Biochemist: The target is the plasmid stabilization system protein from Calycomorphotria hydatis: MGRVRWTSAARQDLVDTLRYLAKENEQAARNFVNRLELKESIYTHQPDMGSFFPGLTDEIRYFVVSGYVVLYVTENDGIAIIRLVHGSRDIASLLS

The starting binder is a nanobody, numbered sequentially along its chain: QVQLQESGGGLVQAGDSLRLSCTTSGSISSFGGIGWFRQAPGEEREFGASINSRGNTYYADSVKGRFTISRDNAKNTVYLQMNSLKAEDTAVYYCAASELNIRRLEKLFKYWGQGTQVTVSS

Modelled complex:
């Protein structure tokens, strides 16, 4: 059985992202959620598909949704999402 | 409320062995990663060793071959056996844990003990 967990930081990242997108375009926020849910399902069932993020340890993998990088670790029964950040940010510095 | 309590620190001579213990207030099997970080005076805290819920172990290069991490689920305790101690092993040793399956990245460890001093005189 596959599970997706979200850390407190990742949940806050999601809230902030959705708030930002909805301010620009409510349909953009809905599209983001739909794409995120699809990718969550894929990576929960195939956790090793995610690439390693340059500059982070090889325990952190990622996938991309609409220009946002979703950082996760593999779990015995799925994945745990640790951060969700815009791809323009210095992501390695967020975790060091 | 998760609490971690370290014990077993002290003053020893180079070449000696020492065993640290970390006892958890809840079931240790609920942690996906638990282990030890250390901080020497004036230095940043660094990863030492960790063990996951499946029993896989991970070590910093500086301690690999000398330190052994293990866990006893019945006692809710993680041990760090430190052999062939050197002066550069002098540090405060912190037990740290997460419910996530993590190995060594300090920022992912949510729960921390207060630390135990290990001093190795040469």
């Amino acid at each position: 059985m596959g599970r997706v967990r979200w850390t407190s930081a990742a949940r806050q990242d999601l809230v902030d992202t959705l708030r930002y997108l909805a301010k620009e375009n409510e349909q953009a926020a809905r599209n983001f959620v739909n794409r995120l849910e699809l990718k969550e399902s894929i990576y929960t069932h195939q956790p090793d598909m995610g690439s390693f993020f340059p500059g982070l340890t090889d325990e952190i993998r990622y996938f991309v949704v609409s220009g946002y990088v979703v950082l996760y670790v593999t779990e015995n029964d799925g994945i745990a999402i640790i951060r969700l950040v815009h791809g323009s940010r210095d992501i390695a510095s967020l975790l060091s | 409320q998760v609490q971690l309590q370290e014990s077993g620190g002290g003053l020893v001579q180079a070449g000696d062995s020492l065993r640290l213990s970390c006892t958890t207030s809840g079931s240790i099997s609920s942690f996906g990663g638990i282990g030890w970080f250390r901080q020497a005076p004036g230095e940043e805290r660094e990863f030492g060793a960790s063990i996951n819920s499946r029993g896989n172990t991970y070590y910093a290069d500086s301690v690999k071959g000398r330190f052994t991490i293990s866990r006893d689920n019945a006692k809710n305790t993680v041990y760090l056996q430190m052999n062939s101690l050197k002066a550069e092993d002098t540090a405060v040793y912190y037990c740290a844990a997460s419910e996530l399956n993590i190995r060594r990245l300090e920022k992912l460890f949510k729960y921390w003990g207060q630390g135990t001093q290990v001093t190795v005189s040469s």

Structural biologist: Nothing here is measured; the structures and the effects on binding are all computed predictions.

Biochemist: The binder's L105, in CDR3, rests against target I60 and L95, and its backbone hydrogen-bonds to target E59. Does L105F push predicted affinity up or down?

Structural biologist: Up, so this variant becomes the running best. F105 keeps the backbone bond and lies against target T57 and I60, while binder L108 shifts from target I82 to I60. The larger ring probably fills this partly hydrophobic patch better.

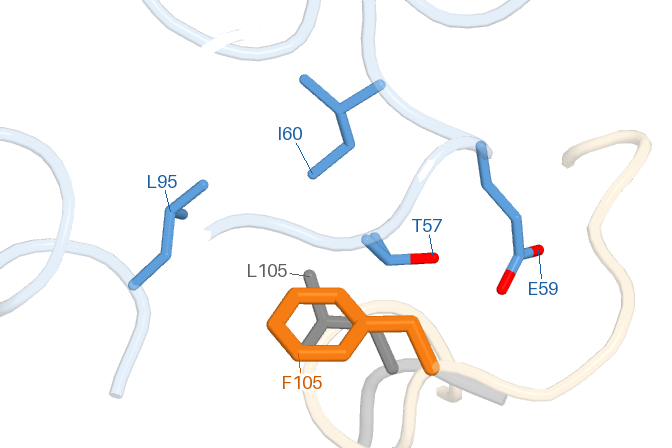
L105F, with the old side chain gray, the new one orange, and target T57, E59, I60 and L95 blue. Each close-up shows one of several predicted models, with close polar atoms joined by dashes; the text counts only contacts that most of the models share.

Biochemist: In CDR2, R54 touches target N76 and hydrogen-bonds to it. Does R54W improve binding?

Structural biologist: No, it is predicted to bind worse. W54 makes the same kinds of contact with N76, so the contacts don't explain the drop.

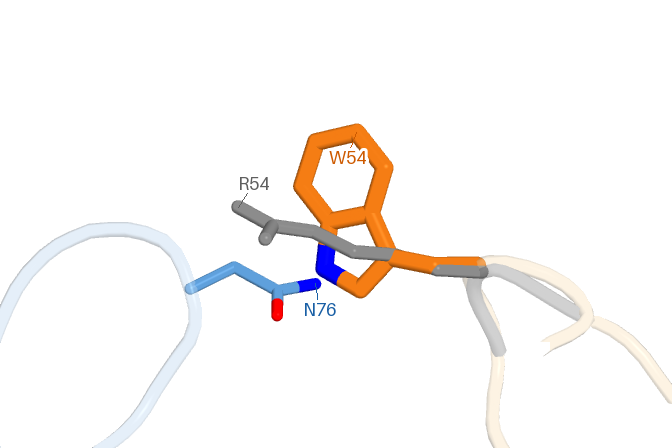
R54W beside target N76.

Biochemist: In CDR3, L100 sits against target V73, and F105 against target T57 and I60. Does L100N with F105I hurt or help?

Structural biologist: It hurts predicted binding badly, and the binder can't be placed reliably. Making one hydrophobic residue polar and shrinking another may undo their packing, but I can't separate the two effects.

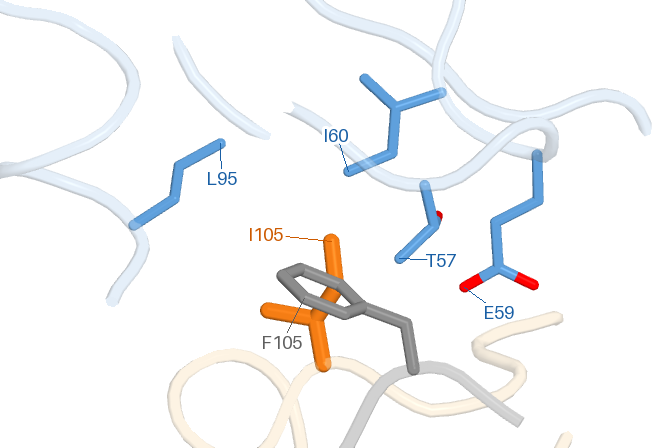
F105I among target T57, E59, I60 and L95.

Biochemist: The binder's R103 forms a salt bridge with target D58, and the backbones of R103 and R104 both hydrogen-bond to target E59. How would R103E with R104Y change engagement?

Structural biologist: It greatly weakens modelled engagement, leaving no dependable bound structure. A glutamate facing two acidic residues would plausibly be repelled, though the tyrosine may contribute too.

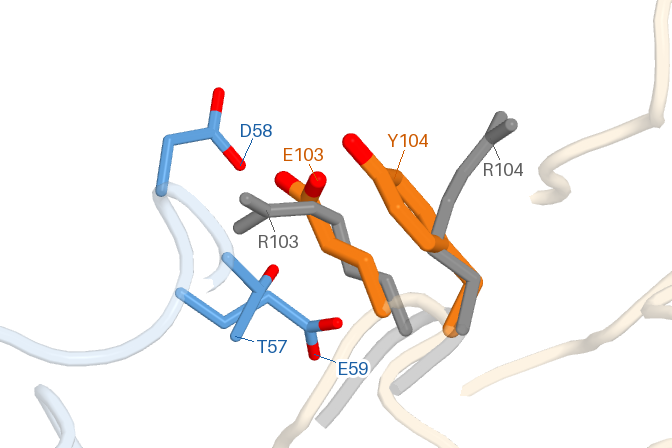
R103E and R104Y overlaid on the earlier pose, with target T57, D58 and E59.

Biochemist: Suppose someone swaps in L100F, where the leucine touches target V73. Is that an upgrade?

Structural biologist: No, a predicted downgrade. F100 reaches target T7 and I82 as well as V73, but two hydrogen bonds disappear: binder R54 to target N76, and binder N101 to the backbone of target T74. The ring may nudge its neighbours out of position.

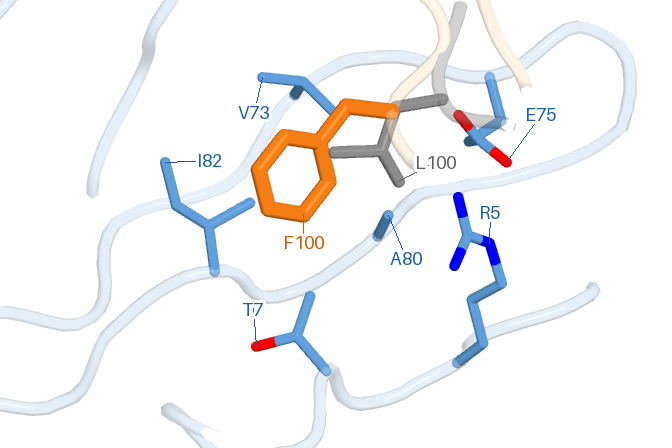
L100F with target T7, V73, E75 and I82.

Biochemist: The binder's I102 only grazes target E59 and V73. True or false: the I102V variant binds less tightly than the running best.

Structural biologist: False; it is predicted to bind more tightly, so I102V joins L105F. V102 hardly meets E59, but F105 now reaches target L56, and binder L108 gains target E59 and V73. Trimming one carbon may let the loop settle closer.

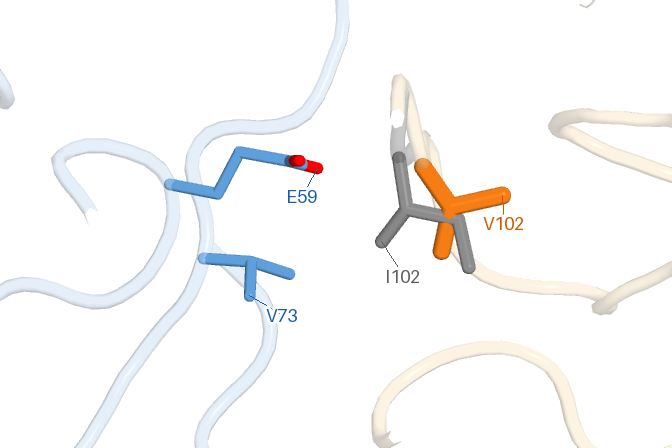
I102V near target E59 and V73.

Biochemist: F105 now nestles among target L56, T57, I60 and L95, and both it and R104 make backbone bonds to E59. Which way does R104Y with F105S move affinity?

Structural biologist: Down, in the prediction. Y104 hydrogen-bonds to target D58, and S105 to T57 and E59, but the ring's hydrophobic contacts vanish. R103 moves its salt bridge from D58 to E59, and L108 lets go of E59 and V73. The new polar bonds apparently don't compensate, though either mutation could be responsible.

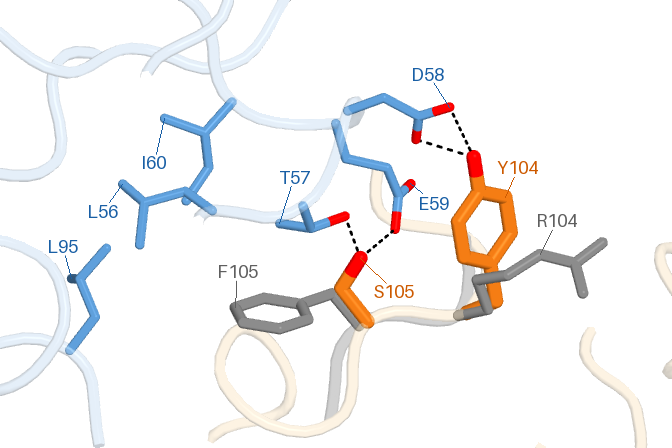
R104Y and F105S with target L56, T57, D58, E59, I60 and L95.

Biochemist: R104 holds target E59 only through its own backbone. Does R104Y alone make the binder bind better?

Structural biologist: No, computed binding is worse. Y104 keeps that bond, leans on E59 and hydrogen-bonds to D58, while F105 loses target L95. Arginine's positive charge may suit this acidic loop even without a salt bridge.

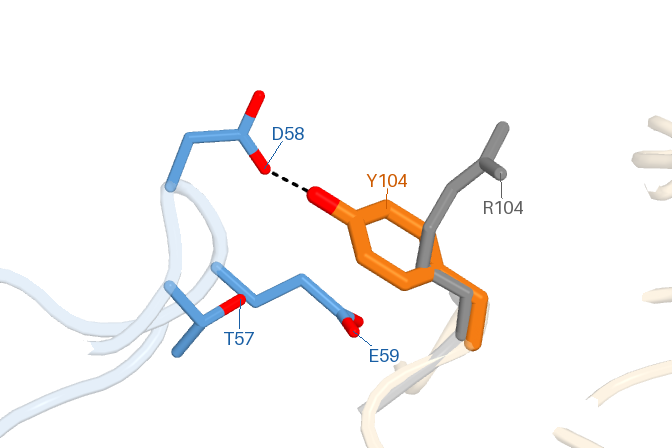
R104Y beside target T57, D58 and E59.

Biochemist: Farther along CDR3, K107 lies against target L95. Say whether K107H hurts or helps.

Structural biologist: It hurts predicted binding severely. H107 still touches L95, and F105 loses target L56, which hardly accounts for so large a drop. A long, positive lysine may suit the target's nearby C-terminus better than a shorter, mostly neutral histidine.

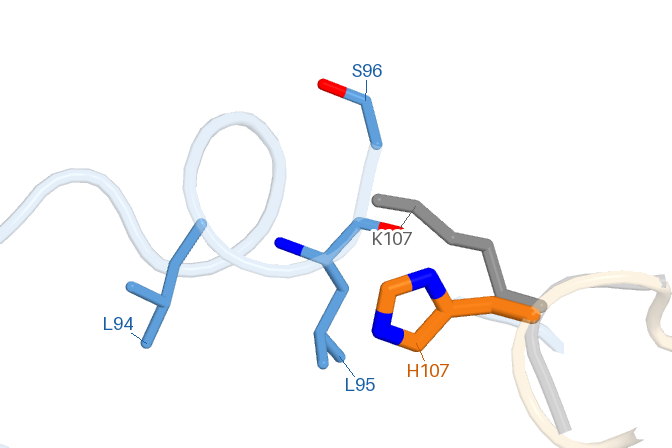
K107H with target L94, L95 and S96.

Biochemist: R54 still touches and hydrogen-bonds to target N76. How would R54W change engagement now that V102 is in place?

Structural biologist: It weakens modelled engagement here too. W54 stays against N76 without the hydrogen bond. That loss is unlikely to be the whole reason, since the earlier tryptophan variant keeps the bond and also fares worse.

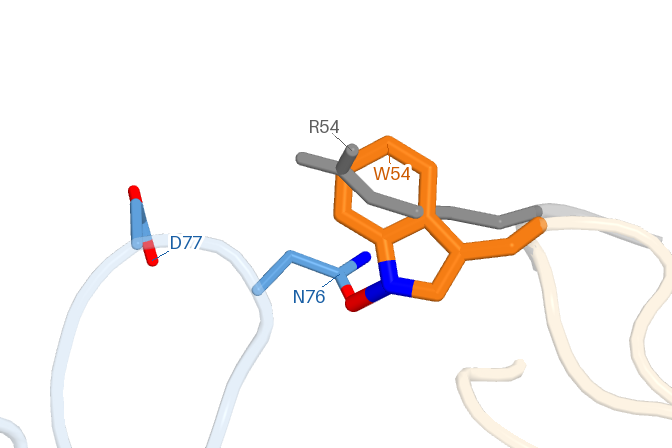
R54W near target N76 and D77.

Biochemist: Suppose L100, resting on target V73, becomes its isomer. Would L100I be an upgrade?

Structural biologist: No, a downgrade is expected. I100 touches target T7, V73 and A80, and L108 regains target I82, but binder N101 no longer packs against target E75. Branching close to the backbone may disturb that neighbour.

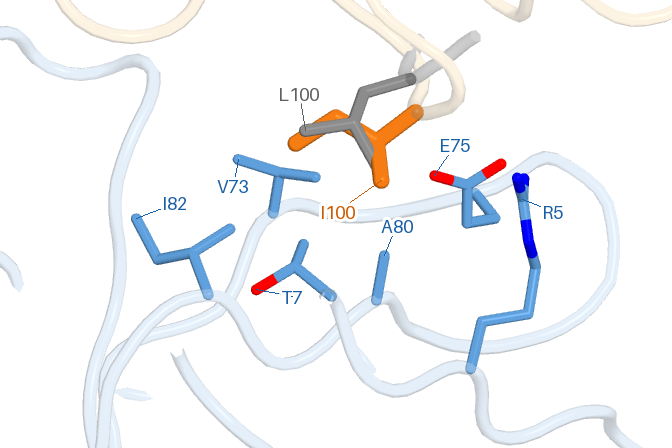
L100I among target T7, V73, E75, A80 and I82.

Biochemist: R103 pairs with target D58, and K107 touches target L95. True or false: R103N with K107Y binds less tightly than the running best.

Structural biologist: True, far less tightly by prediction, and no credible bound arrangement emerges. Losing two positive charges at an acidic site is a plausible cause, but neither mutation is isolated.

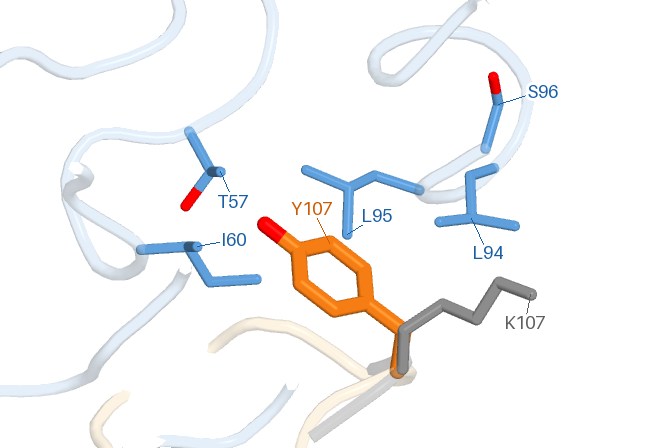
K107Y overlaid on the earlier pose, with target T57, I60, L94, L95 and S96.

Biochemist: F105 covers target L56, T57, I60 and L95, while L108 covers target E59, I60 and V73. Does F105M with L108S raise or lower affinity?

Structural biologist: It lowers predicted affinity sharply, and the binder's placement becomes uncertain. The two original side chains probably form a shared hydrophobic surface around I60 that a flexible methionine and a small polar serine together can't reproduce.

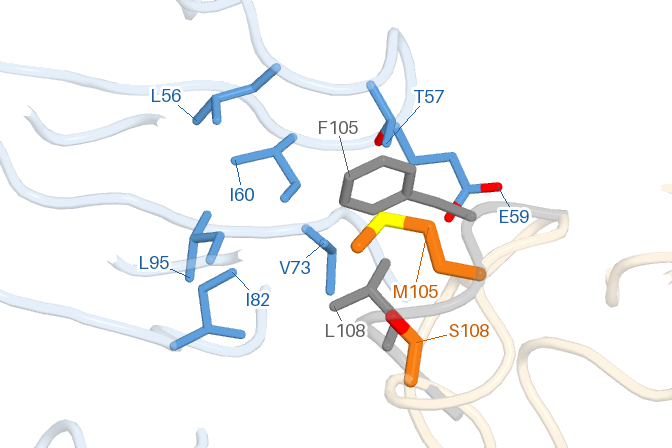
F105M and L108S with target L56, T57, E59, I60, V73 and L95.

Biochemist: V102 just brushes target E59. Does V102T improve binding?

Structural biologist: No, it is predicted to bind worse. T102 gains a hydrogen bond to E59 and L100 reaches target I82, but F105 loses target L56. Threonine is about valine's size, so polarity is the likelier problem: the new bond may not repay stripping water from the hydroxyl.

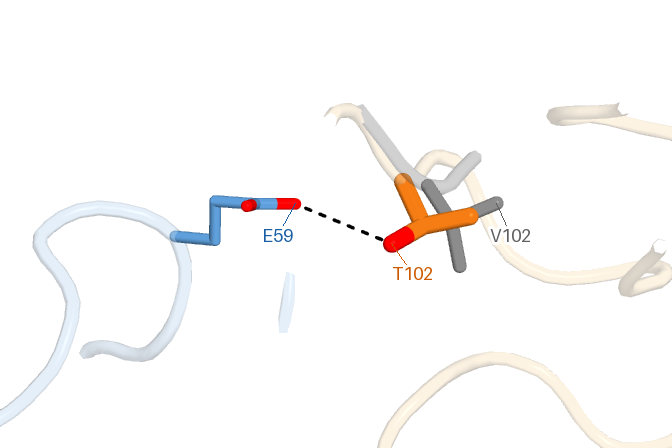
V102T beside target E59.

Biochemist: Given R54's contact and hydrogen bond with target N76, does R54K hurt or help?

Structural biologist: Neither; predicted binding is about the same, and the running best keeps arginine. K54 touches N76 without the hydrogen bond, and F105 adds packing against target E59. That bond seems dispensable, at least with a long, positive side chain here.

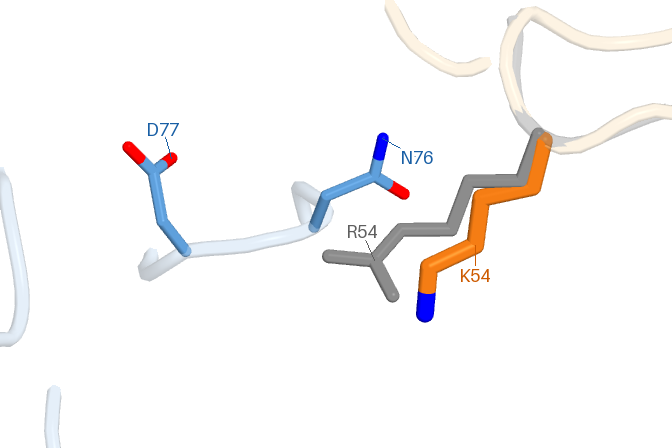
R54K near target N76 and D77.

Biochemist: How would L100R, replacing the leucine against target V73, change engagement?

Structural biologist: It weakens computed engagement drastically, with no trustworthy complex to inspect. A long, charged side chain probably fits poorly in this confined, partly hydrophobic spot, and nearby target R5 could repel it.

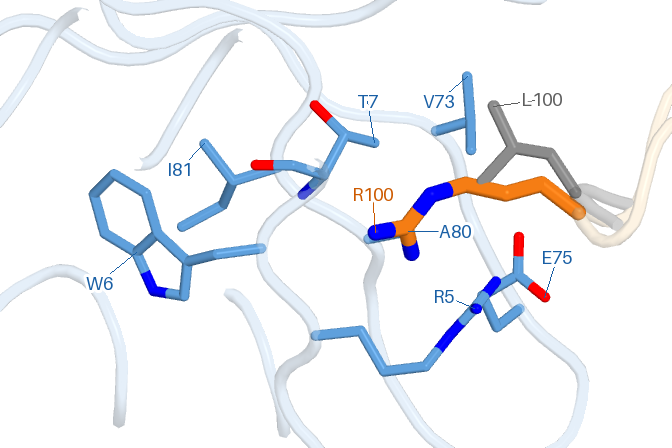
L100R overlaid on the earlier pose, with target R5, T7, V73, E75 and A80.

Biochemist: With R54 against target N76 and L100 against target V73, suppose someone swaps in both R54W and L100A. Is that an upgrade?

Structural biologist: Yes, a predicted upgrade, and both carry forward. W54 lies against target E75 and N76, while A100 only skims the surface. Binder E99 now touches target T7 and hydrogen-bonds to target R5 and S8. Since R54W alone is worse on the same background, the alanine appears to make the difference, perhaps by letting E99 approach. Whether it needs the tryptophan is unknown.

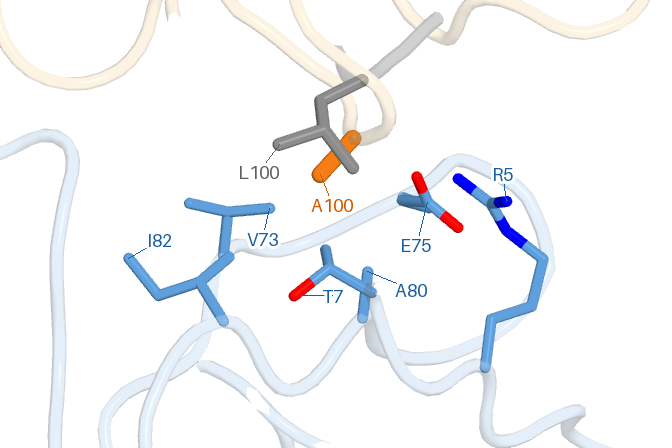
L100A among target R5, T7, V73, E75, A80 and I82.

Biochemist: R104 retains its backbone bond to target E59. True or false: adding R104Y gives looser binding than this running best.

Structural biologist: True, and the predicted loss is large. Y104 keeps the backbone bond and hydrogen-bonds to target D58, and R103 gains a salt bridge with E59. Those contacts don't explain the drop, though the missing positive charge again might.

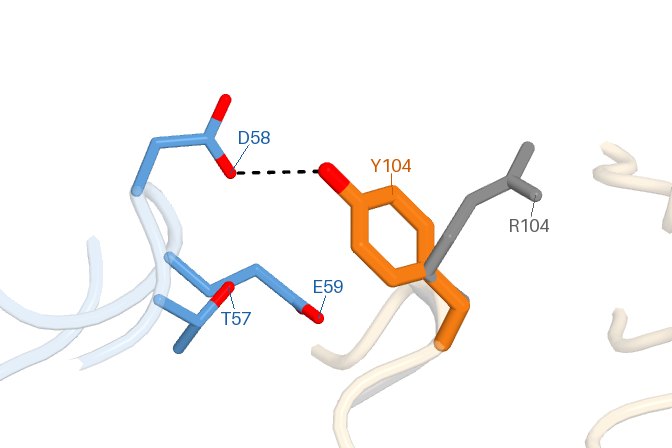
R104Y with target T57, D58 and E59.

Biochemist: Which design comes out best overall?

Structural biologist: The one carrying R54W, L100A, I102V and L105F: QVQLQESGGGLVQAGDSLRLSCTTSGSISSFGGIGWFRQAPGEEREFGASINSWGNTYYADSVKGRFTISRDNAKNTVYLQMNSLKAEDTAVYYCAASEANVRRFEKLFKYWGQGTQVTVSS

It is predicted to bind far better than the start, with moderate confidence in the modelled interface.

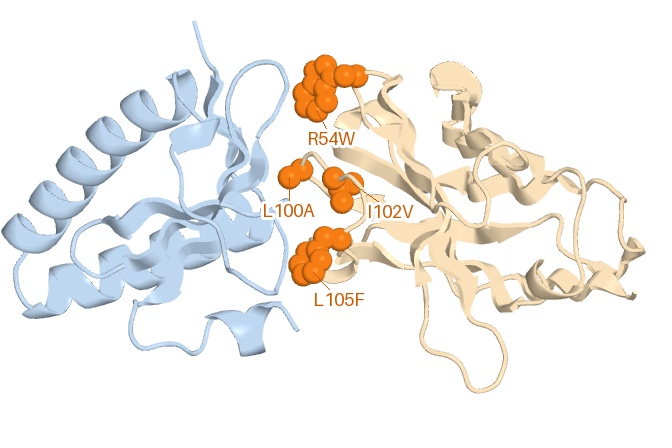
The final complex, with the target pale blue, the binder pale orange, and the side chains changed by R54W, L100A, I102V and L105F as orange spheres.

Biochemist: So what does this target want from a binder?

Structural biologist: The predictions favor an interface carried by CDR3. Arginines at 103 and 104 face the target's acidic D58 and E59, with backbone bonds from binder positions 103 to 105 holding E59. An aromatic F105 and a hydrophobic L108 cover the patch around target I60, and lysine at 107 meets target L95 and S96. The binder's polar N101 bonds to target T74 and E75.

They also favor small nonpolar residues within the loop: valine at 102, and alanine at 100, which appears to let binder E99 reach target R5, T7 and S8. In CDR2, position 54 accepts arginine or lysine against target N76, while tryptophan comes out ahead only alongside A100.

They disfavor bulk or positive charge at 100, threonine at 102, tyrosine at 104 and histidine at 107. Paired mutations that remove R103, F105 or L108 also fare poorly. Extra contacts alone are a poor guide, since several variants gain them and still lose predicted affinity.